# Shaping a minibinder against an acyl-CoA thioesterase

Our target was an acyl-CoA thioesterase: MMKKSMKESQICIGNLMEPQQANVSGNVHGGEIMKLMDNTAGIVAHRHARSNTVTARVDGLEFIKPIHIGNLVTFEGRLTYVGRSSMEVLVKVYVEDLEIENSKKLALTGYFTMVALDEKGGPKEVPQLLPETPEEERLFSEGKKRYLSRKKN

We began with this 67-residue minibinder: MRKLYLVKSSSDEDSPFAKNADDETEINWSEGFQFVQDSNGEYSLISASGKKLYSGKKPPVLRWVNE

Folding the sequences together gives this model.
């Protein structure tokens, strides 16, 4: 039975927002951010499962702060729970104005349910998750509640 | 193709997932949408055509699913 830490698959990716990602007023399209969040979740899930993965659903996709051209946008992805073949990835998106000191703020969050696939496209069992800190234990406990809630329904 | 839904209220419960289907409004996101906050702190989601899809005092919460 293999266990992996949340840190082993965790990732942080930075992107500078460019004009083609935004409307004429400089607001970055929500869909552009969602695609990058999805890519981030995919990397985390792939690193944990070491196989192909797919996004089944995204819940709690909360838009907190707008994002504009020229902002630095940072995507943090980390596992919060794993089932048999499923993994929940919390993606946090931070926005920063590079010309303003201490301007980094949380802009979006979302919970991505990822499913690992074997070579034939069927569900594949993934390693268990081992929380290592009190915060990780809290994330795991809350992720378990979300998982059990979805499974009963 | 994944479908995008606005969850009508995240303030009624602690969990953004605890909604029945009657509380969700589908958003056409294929041509893009904008998230803005005005000078009074009010949030809006705006379609590519300029229609307000959401306006309120709290951050909008969405659900993005395969169907």
């Amino acid at each position: 039975m293999m266990k992996k830490s949340m840190k082993e698959s965790q990732i942080c990716i930075g992107n500078l927002m460019e004009p083609q990602q935004a409307n004429v007023s400089g607001n970055v399209h929500g869909g552009e951010i969602m695609k990058l969040m999805d890519n981030t979740a995919g990397i985390v899930a792939h690193r944990h499962a070491r196989s192909n993965t797919v996004t089944a659903r995204v819940d709690g996709l909360e838009f907190i702060k707008p994002i504009h051209i020229g902002n630095l946008v940072t995507f943090e992805g980390r596992l919060t729970y794993v089932g048999r073949s499923s993994m929940e990835v919390l993606v946090k998106v931070y926005v920063e104005d590079l010309e303003i000191e201490n301007s980094k703020k949380l802009a979006l969050t979302g919970y991505f349910t990822m499913v690992a696939l074997d070579e034939k496209g069927g569900p594949k069992e993934v390693p268990q998750l081992l929380p290592e800190t009190p915060e990780e234990e809290r994330l795991f406990s809350e992720g378990k509640k979300r998982y059990l809630s979805r499974k009963k329904n | 193709m994944r479908k995008l839904y606005l969850v009508k209220s995240s303030s009624d419960e602690d969990s953004p997932f605890a909604k029945n289907a009657d509380d969700e409004t589908e958003i056409n996101w294929s041509e893009g949408f904008q998230f803005v906050q005005d000078s009074n702190g009010e949030y809006s989601l705006i379609s590519a055509s300029g229609k307000k899809l959401y306006s309120g005092k709290k951050p909008p919460v969405l659900r993005w699913v395969n169907e």

Every verdict on binding came from a prediction about the interface, and the structures too were computed rather than measured.

The site centred on a stretch of the target from Thr55 to Phe63, mostly strand, which paired backbone to backbone with the binder's sixth strand. Alongside it, the target offered a helix bearing Gly30, Met34 and Asp38, a polar patch around Asn23 and His29, and a loop from Ile64 to Pro66.

A script chose the replacements, all in the binder. Each trial started from the best design so far, which I will call the parent.

## The target's loop and neighbouring helix

The first trial was S30R+Y43N, and for predicted binding it was beneficial. Binder position 30 had no lasting contact before or after, and position 43 still only grazed target Ile64. Binder Gln37 gained a hydrogen bond to the backbone of that isoleucine, but the contacts did not reveal which replacement mattered. Both were carried forward.

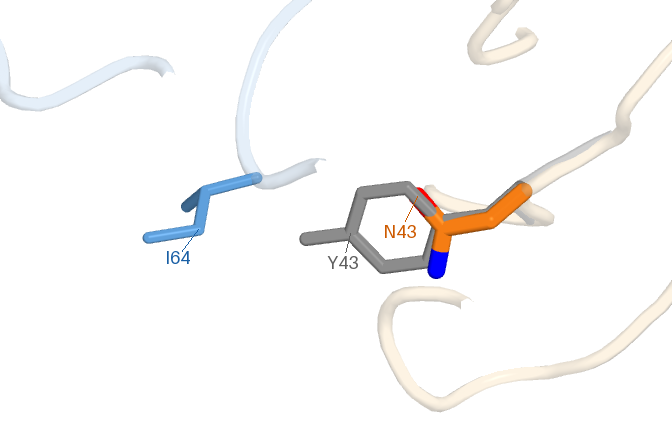
Y43N beside target Ile64, with the old side chain gray, the new one orange and the target blue. Only one of the repeated predictions is pictured each time, with dashes for its possible hydrogen bonds; the discussion ignores those that don't recur across predictions.

Looking at F35K+V61I, the computed verdict was strongly unfavorable. Binder Phe35 had rested against target residues Phe63 through Pro66, and binder Val61 against target Gly60 and Glu62. The variant could not be placed reliably. Putting a charge in place of a packed ring was a plausible cause, though not an isolated one.

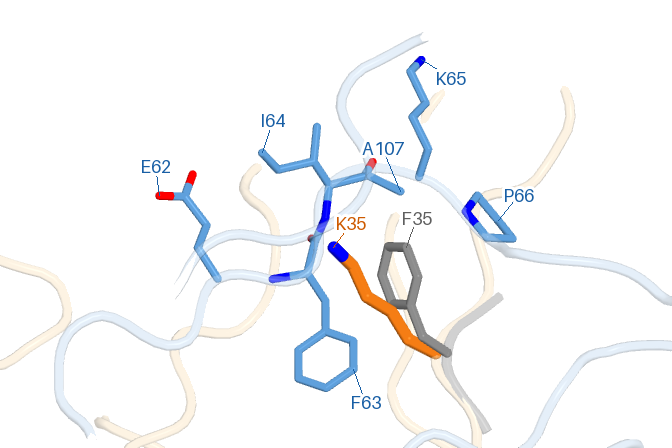
F35K, overlaid on the parent's pose, near target Phe63, Ile64, Lys65 and Pro66.

Edited by W64F, the binder was expected to bind less strongly. Its tryptophan had packed against target Met34, Asp38 and Val58. Phenylalanine kept only the packing and backbone hydrogen bond with Val58, and binder Arg2 lost its salt bridge to target Asp38. The smaller ring apparently could not span both strand and helix.

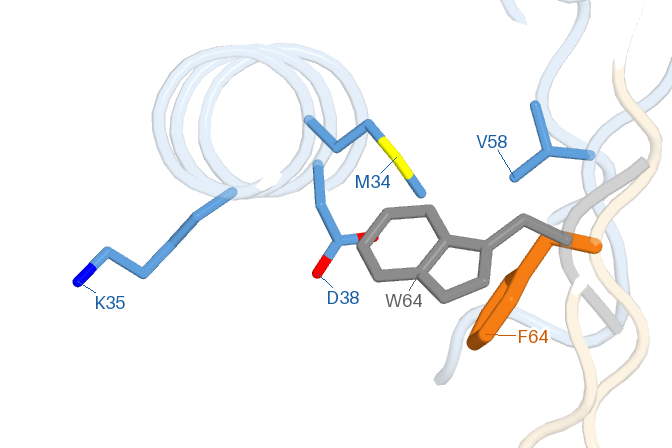
W64F with target Met34, Lys35, Asp38 and Val58.

With Q37L+P59K+P60W, the modelled grip loosened sharply, and no dependable pose remained. In the parent, Gln37 had bonded to the target loop, Pro59 had touched target Glu62 and Ile64, and Pro60 had made a backbone hydrogen bond with target Phe63. Losing both prolines may have unsettled the approach to the binder's pairing strand.

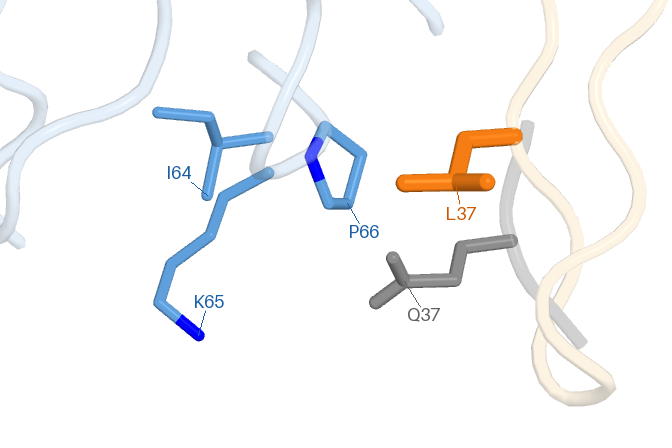
Q37L with target Ile64, Lys65 and Pro66.

For predicted binding, F35M+L62I was highly detrimental. Both original side chains had leaned on target Phe63, and binder Leu62 had also paired with target Leu61. The replacements were still hydrophobic, yet the binder's placement became uncertain, suggesting that shape mattered here too.

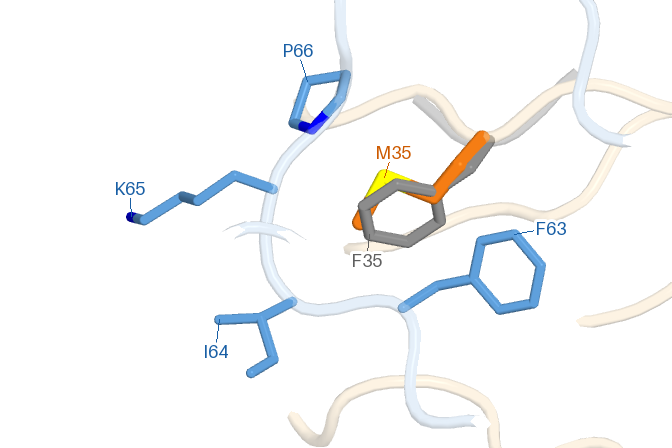
F35M with target Phe63, Ile64, Lys65 and Pro66.

## Along the paired strands

On P59H, the computed verdict was favorable. Histidine preserved proline's packing against target Glu62 and Ile64, reached target Phe63, and added a hydrogen bond to Glu62. A flat ring with polar nitrogens probably suited this meeting of acidic and hydrophobic surfaces. His59 joined the parent.

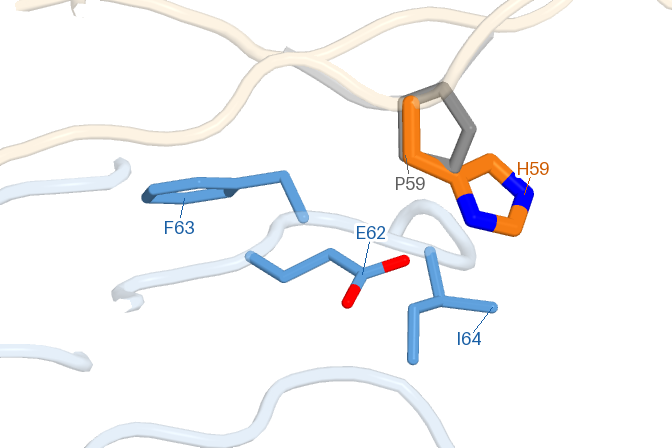
P59H with target Glu62, Phe63 and Ile64.

Given F33V+R63Y, the binder was predicted to bind far less strongly. Its Val33 retained the backbone hydrogen bond to target Gly30 and contact with target Phe63, but lost the ring's packing against Gly30 and Met34. Binder Tyr63 lay against target Asp59 and removed a positive charge near target Arg57. Any electrostatic relief seemed outweighed by thinner coverage of the helix.

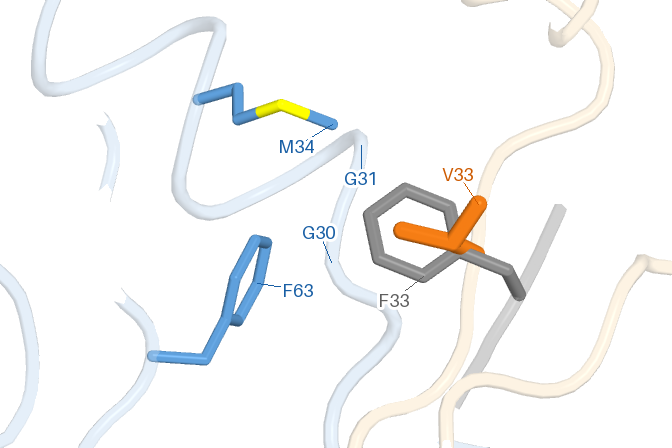
F33V with target Gly30, Gly31, Met34 and Phe63.

The predicted grip of the F17L+L62Q variant loosened greatly, leaving no trustworthy arrangement to inspect. Binder Phe17 had covered target Asp59, Gly60, Tyr111 and Arg146, while binder Leu62 had nestled against target Leu61 and Phe63. Shrinking the former or making the latter polar could each have been costly.

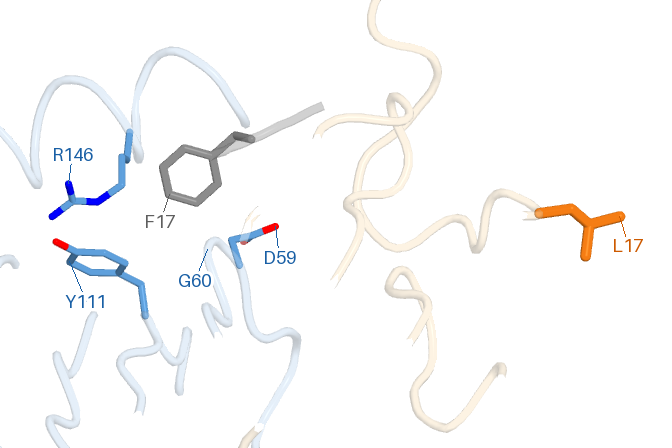
F17L, overlaid on the parent's pose, near target Asp59, Gly60, Tyr111 and Arg146.

For modelled binding, V61N+W64F was severely detrimental. Binder Asn61 kept valine's contact with target Gly60 but not Glu62, and binder Phe64 again fell short of the helix. The binder's Arg2 and Leu4 also let go of target Asp38 and Met34, respectively. The setback exceeded that of W64F on the earlier parent, hinting that Asn61 added to it.

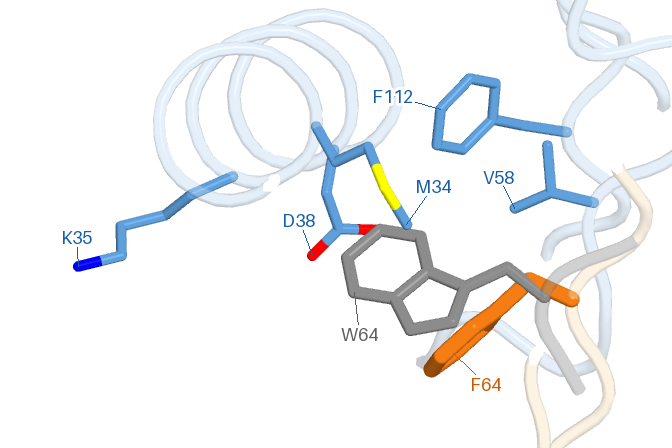
W64F with target Met34, Lys35, Asp38, Val58 and Phe112.

Turning to L4P+R63F, the predicted verdict was very unfavorable. Binder Phe63 traded arginine's proximity to target Arg57 for packing against target Asp59 and Gly60, but binder Pro4 lost leucine's contact with target Met34. Proline, which lacks a backbone amide hydrogen, may also have disturbed the binder's first strand.

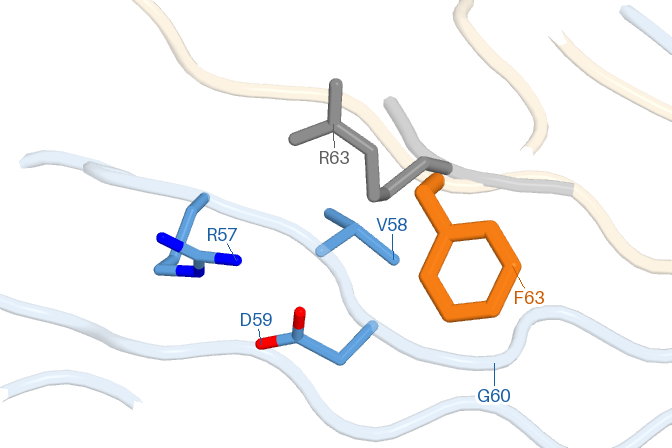
R63F with target Arg57, Val58, Asp59 and Gly60.

Carrying F35R+H59N+R63Q, the binder was expected to bind much more weakly. Its Asn59 kept histidine's contacts, and its Gln63, now uncharged, bonded to target Asp59. Its Arg35 hydrogen-bonded to the backbone of target Phe63 and Ile64 but gave up packing against Ile64 and Lys65, while binder Gln37 lost its bonds to that loop. The new polar contacts apparently did not repay those losses.

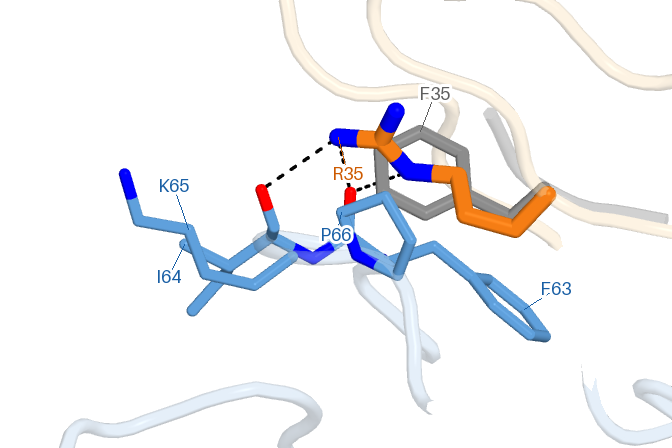
F35R with target Phe63, Ile64, Lys65 and Pro66.

With F17Q+R63Y+W64F, the computed grip slackened dramatically. Binder Gln17 kept none of phenylalanine's contacts, and binder Tyr63, replacing the arginine near target Arg57, merely brushed target Val58 and Asp59. Binder Phe64 held only target Val58. Reduced aromatic packing at positions 17 and 64 was the likely cost.

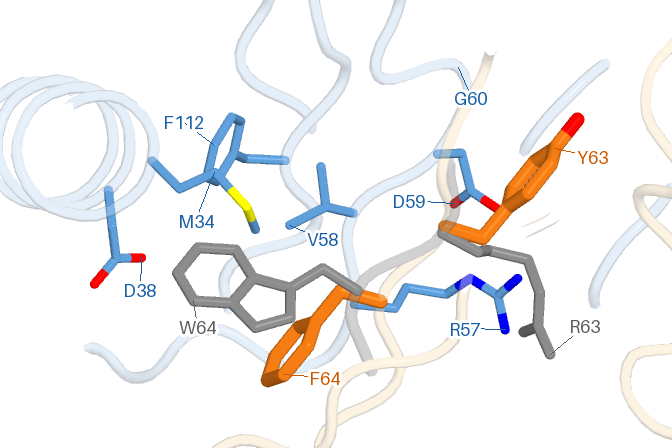
W64F+R63Y with target Met34, Asp38, Arg57, Val58 and Asp59.

## The flanks of the site

For expected binding, F35I+N43Y+P60Y was deeply detrimental, and no convincing pose emerged. Binder Asn43 had only skimmed target Ile64, and tyrosine there had been compatible with the starting pose. Suspicion therefore fell more on the loss of binder Phe35 and Pro60, which had both rested on target Phe63.

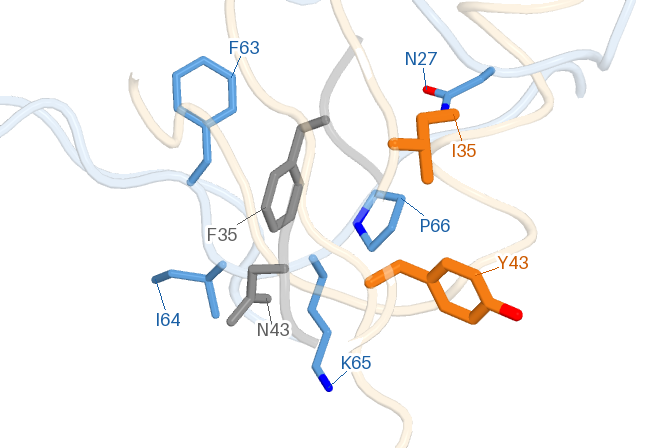
F35I+N43Y, overlaid on the parent's pose, near target Asn27 and Phe63 through Pro66.

As for L4E+F33P, the modelled verdict was strongly unfavorable, with the binder's position unresolved. Both original residues had packed against target Met34, and binder Phe33 had shared a backbone hydrogen bond with target Gly30. A charge beside methionine and a proline within a strand were both plausible liabilities.

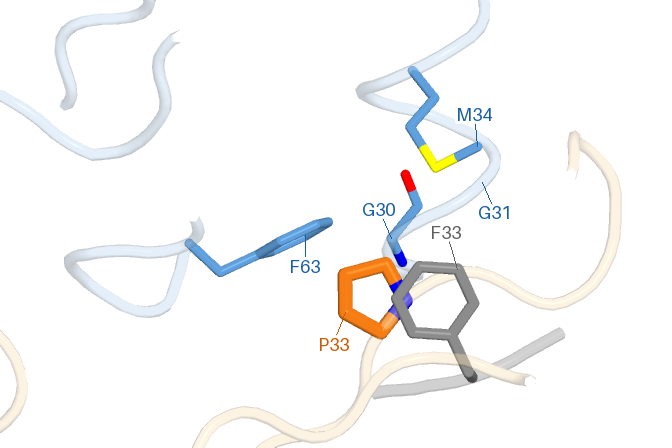
F33P, overlaid on the parent's pose, near target Gly30, Gly31, Met34 and Phe63.

Edited by L4N, the binder was predicted to bind far less strongly and had no reliable placement. Leucine's only steady partner on the target had been Met34, yet a polar side chain of similar size could not substitute. Binder Leu4 may have sealed that hydrophobic patch, supported the binder's own fold, or both.

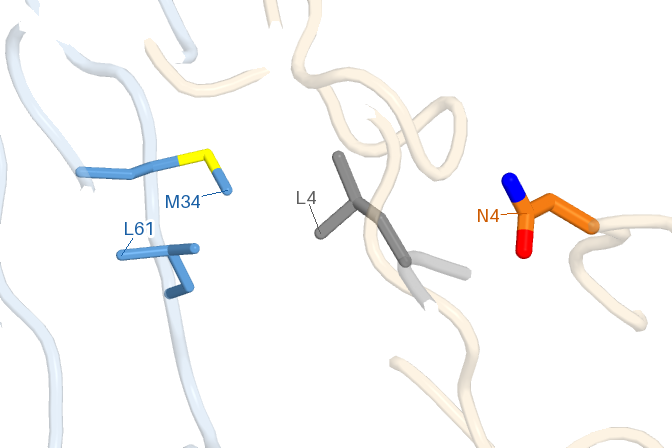
L4N, overlaid on the parent's pose, near target Met34 and Leu61.

The predicted grip of the K8R+Q34D+R63I variant tightened. The parent's Gln34 had bonded only to target Asn23, whereas Asp34 bonded to both Asn23 and His29 and packed against Asn23. Binder Ile63 made only glancing contacts but removed the like charge beside target Arg57, and position 8 still had no stable partner. Better hydrogen bonding or reduced repulsion could have explained the gain. All three replacements were kept.

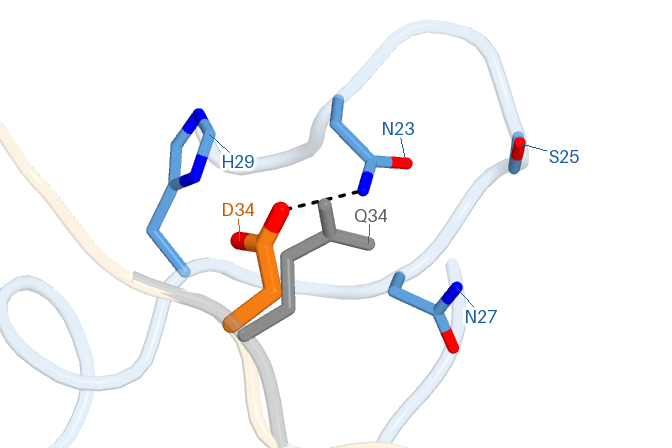
Q34D with target Asn23, Ser25, Asn27 and His29.

For computed binding, F35D was highly detrimental, and the complex could no longer be modelled with confidence. The binder's ring had lain across target Phe63 through Pro66. A short, charged aspartate probably could neither cover that surface nor easily shed its water there.

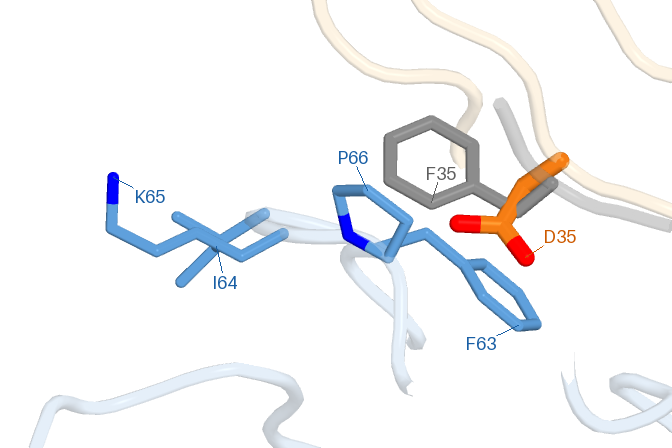
F35D with target Phe63, Ile64, Lys65 and Pro66.

## The whole interface

The best design overall carried S30R+Y43N, P59H and K8R+Q34D+R63I: MRKLYLVRSSSDEDSPFAKNADDETEINWREGFDFVQDSNGENSLISASGKKLYSGKKHPVLIWVNE

Its predicted binding was far better than the starting design's, and its interface was modelled with confidence.

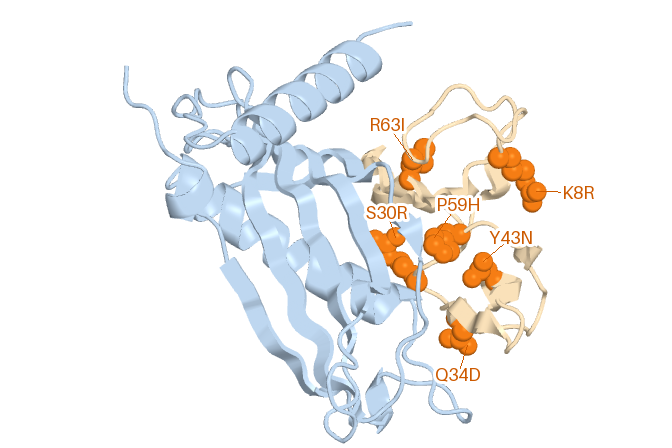
The final complex, with the target pale blue, the binder pale orange and side chains that differ from the start as orange spheres.

So what did this target want? The predictions favored backbone pairing through binder Pro60, Leu62 and Trp64, surrounded by hydrophobic packing. Single replacements made the clearest case for binder Trp64 spanning strand and helix, Leu4 against target Met34, and Phe35 across the target loop. Support for keeping binder Phe17, Phe33, Pro60, Val61 and Leu62 came only from combined replacements.

At the edges, the predictions favored well-matched polar groups, notably binder His59 beside target Glu62. Less certainly, they favored binder Asp34 facing target Asn23 and His29, and an uncharged Ile63 beside target Arg57. They argued against shrinking the aromatic side chains, putting polar or charged residues on the hydrophobic patches, and probably introducing proline into the binder's strands.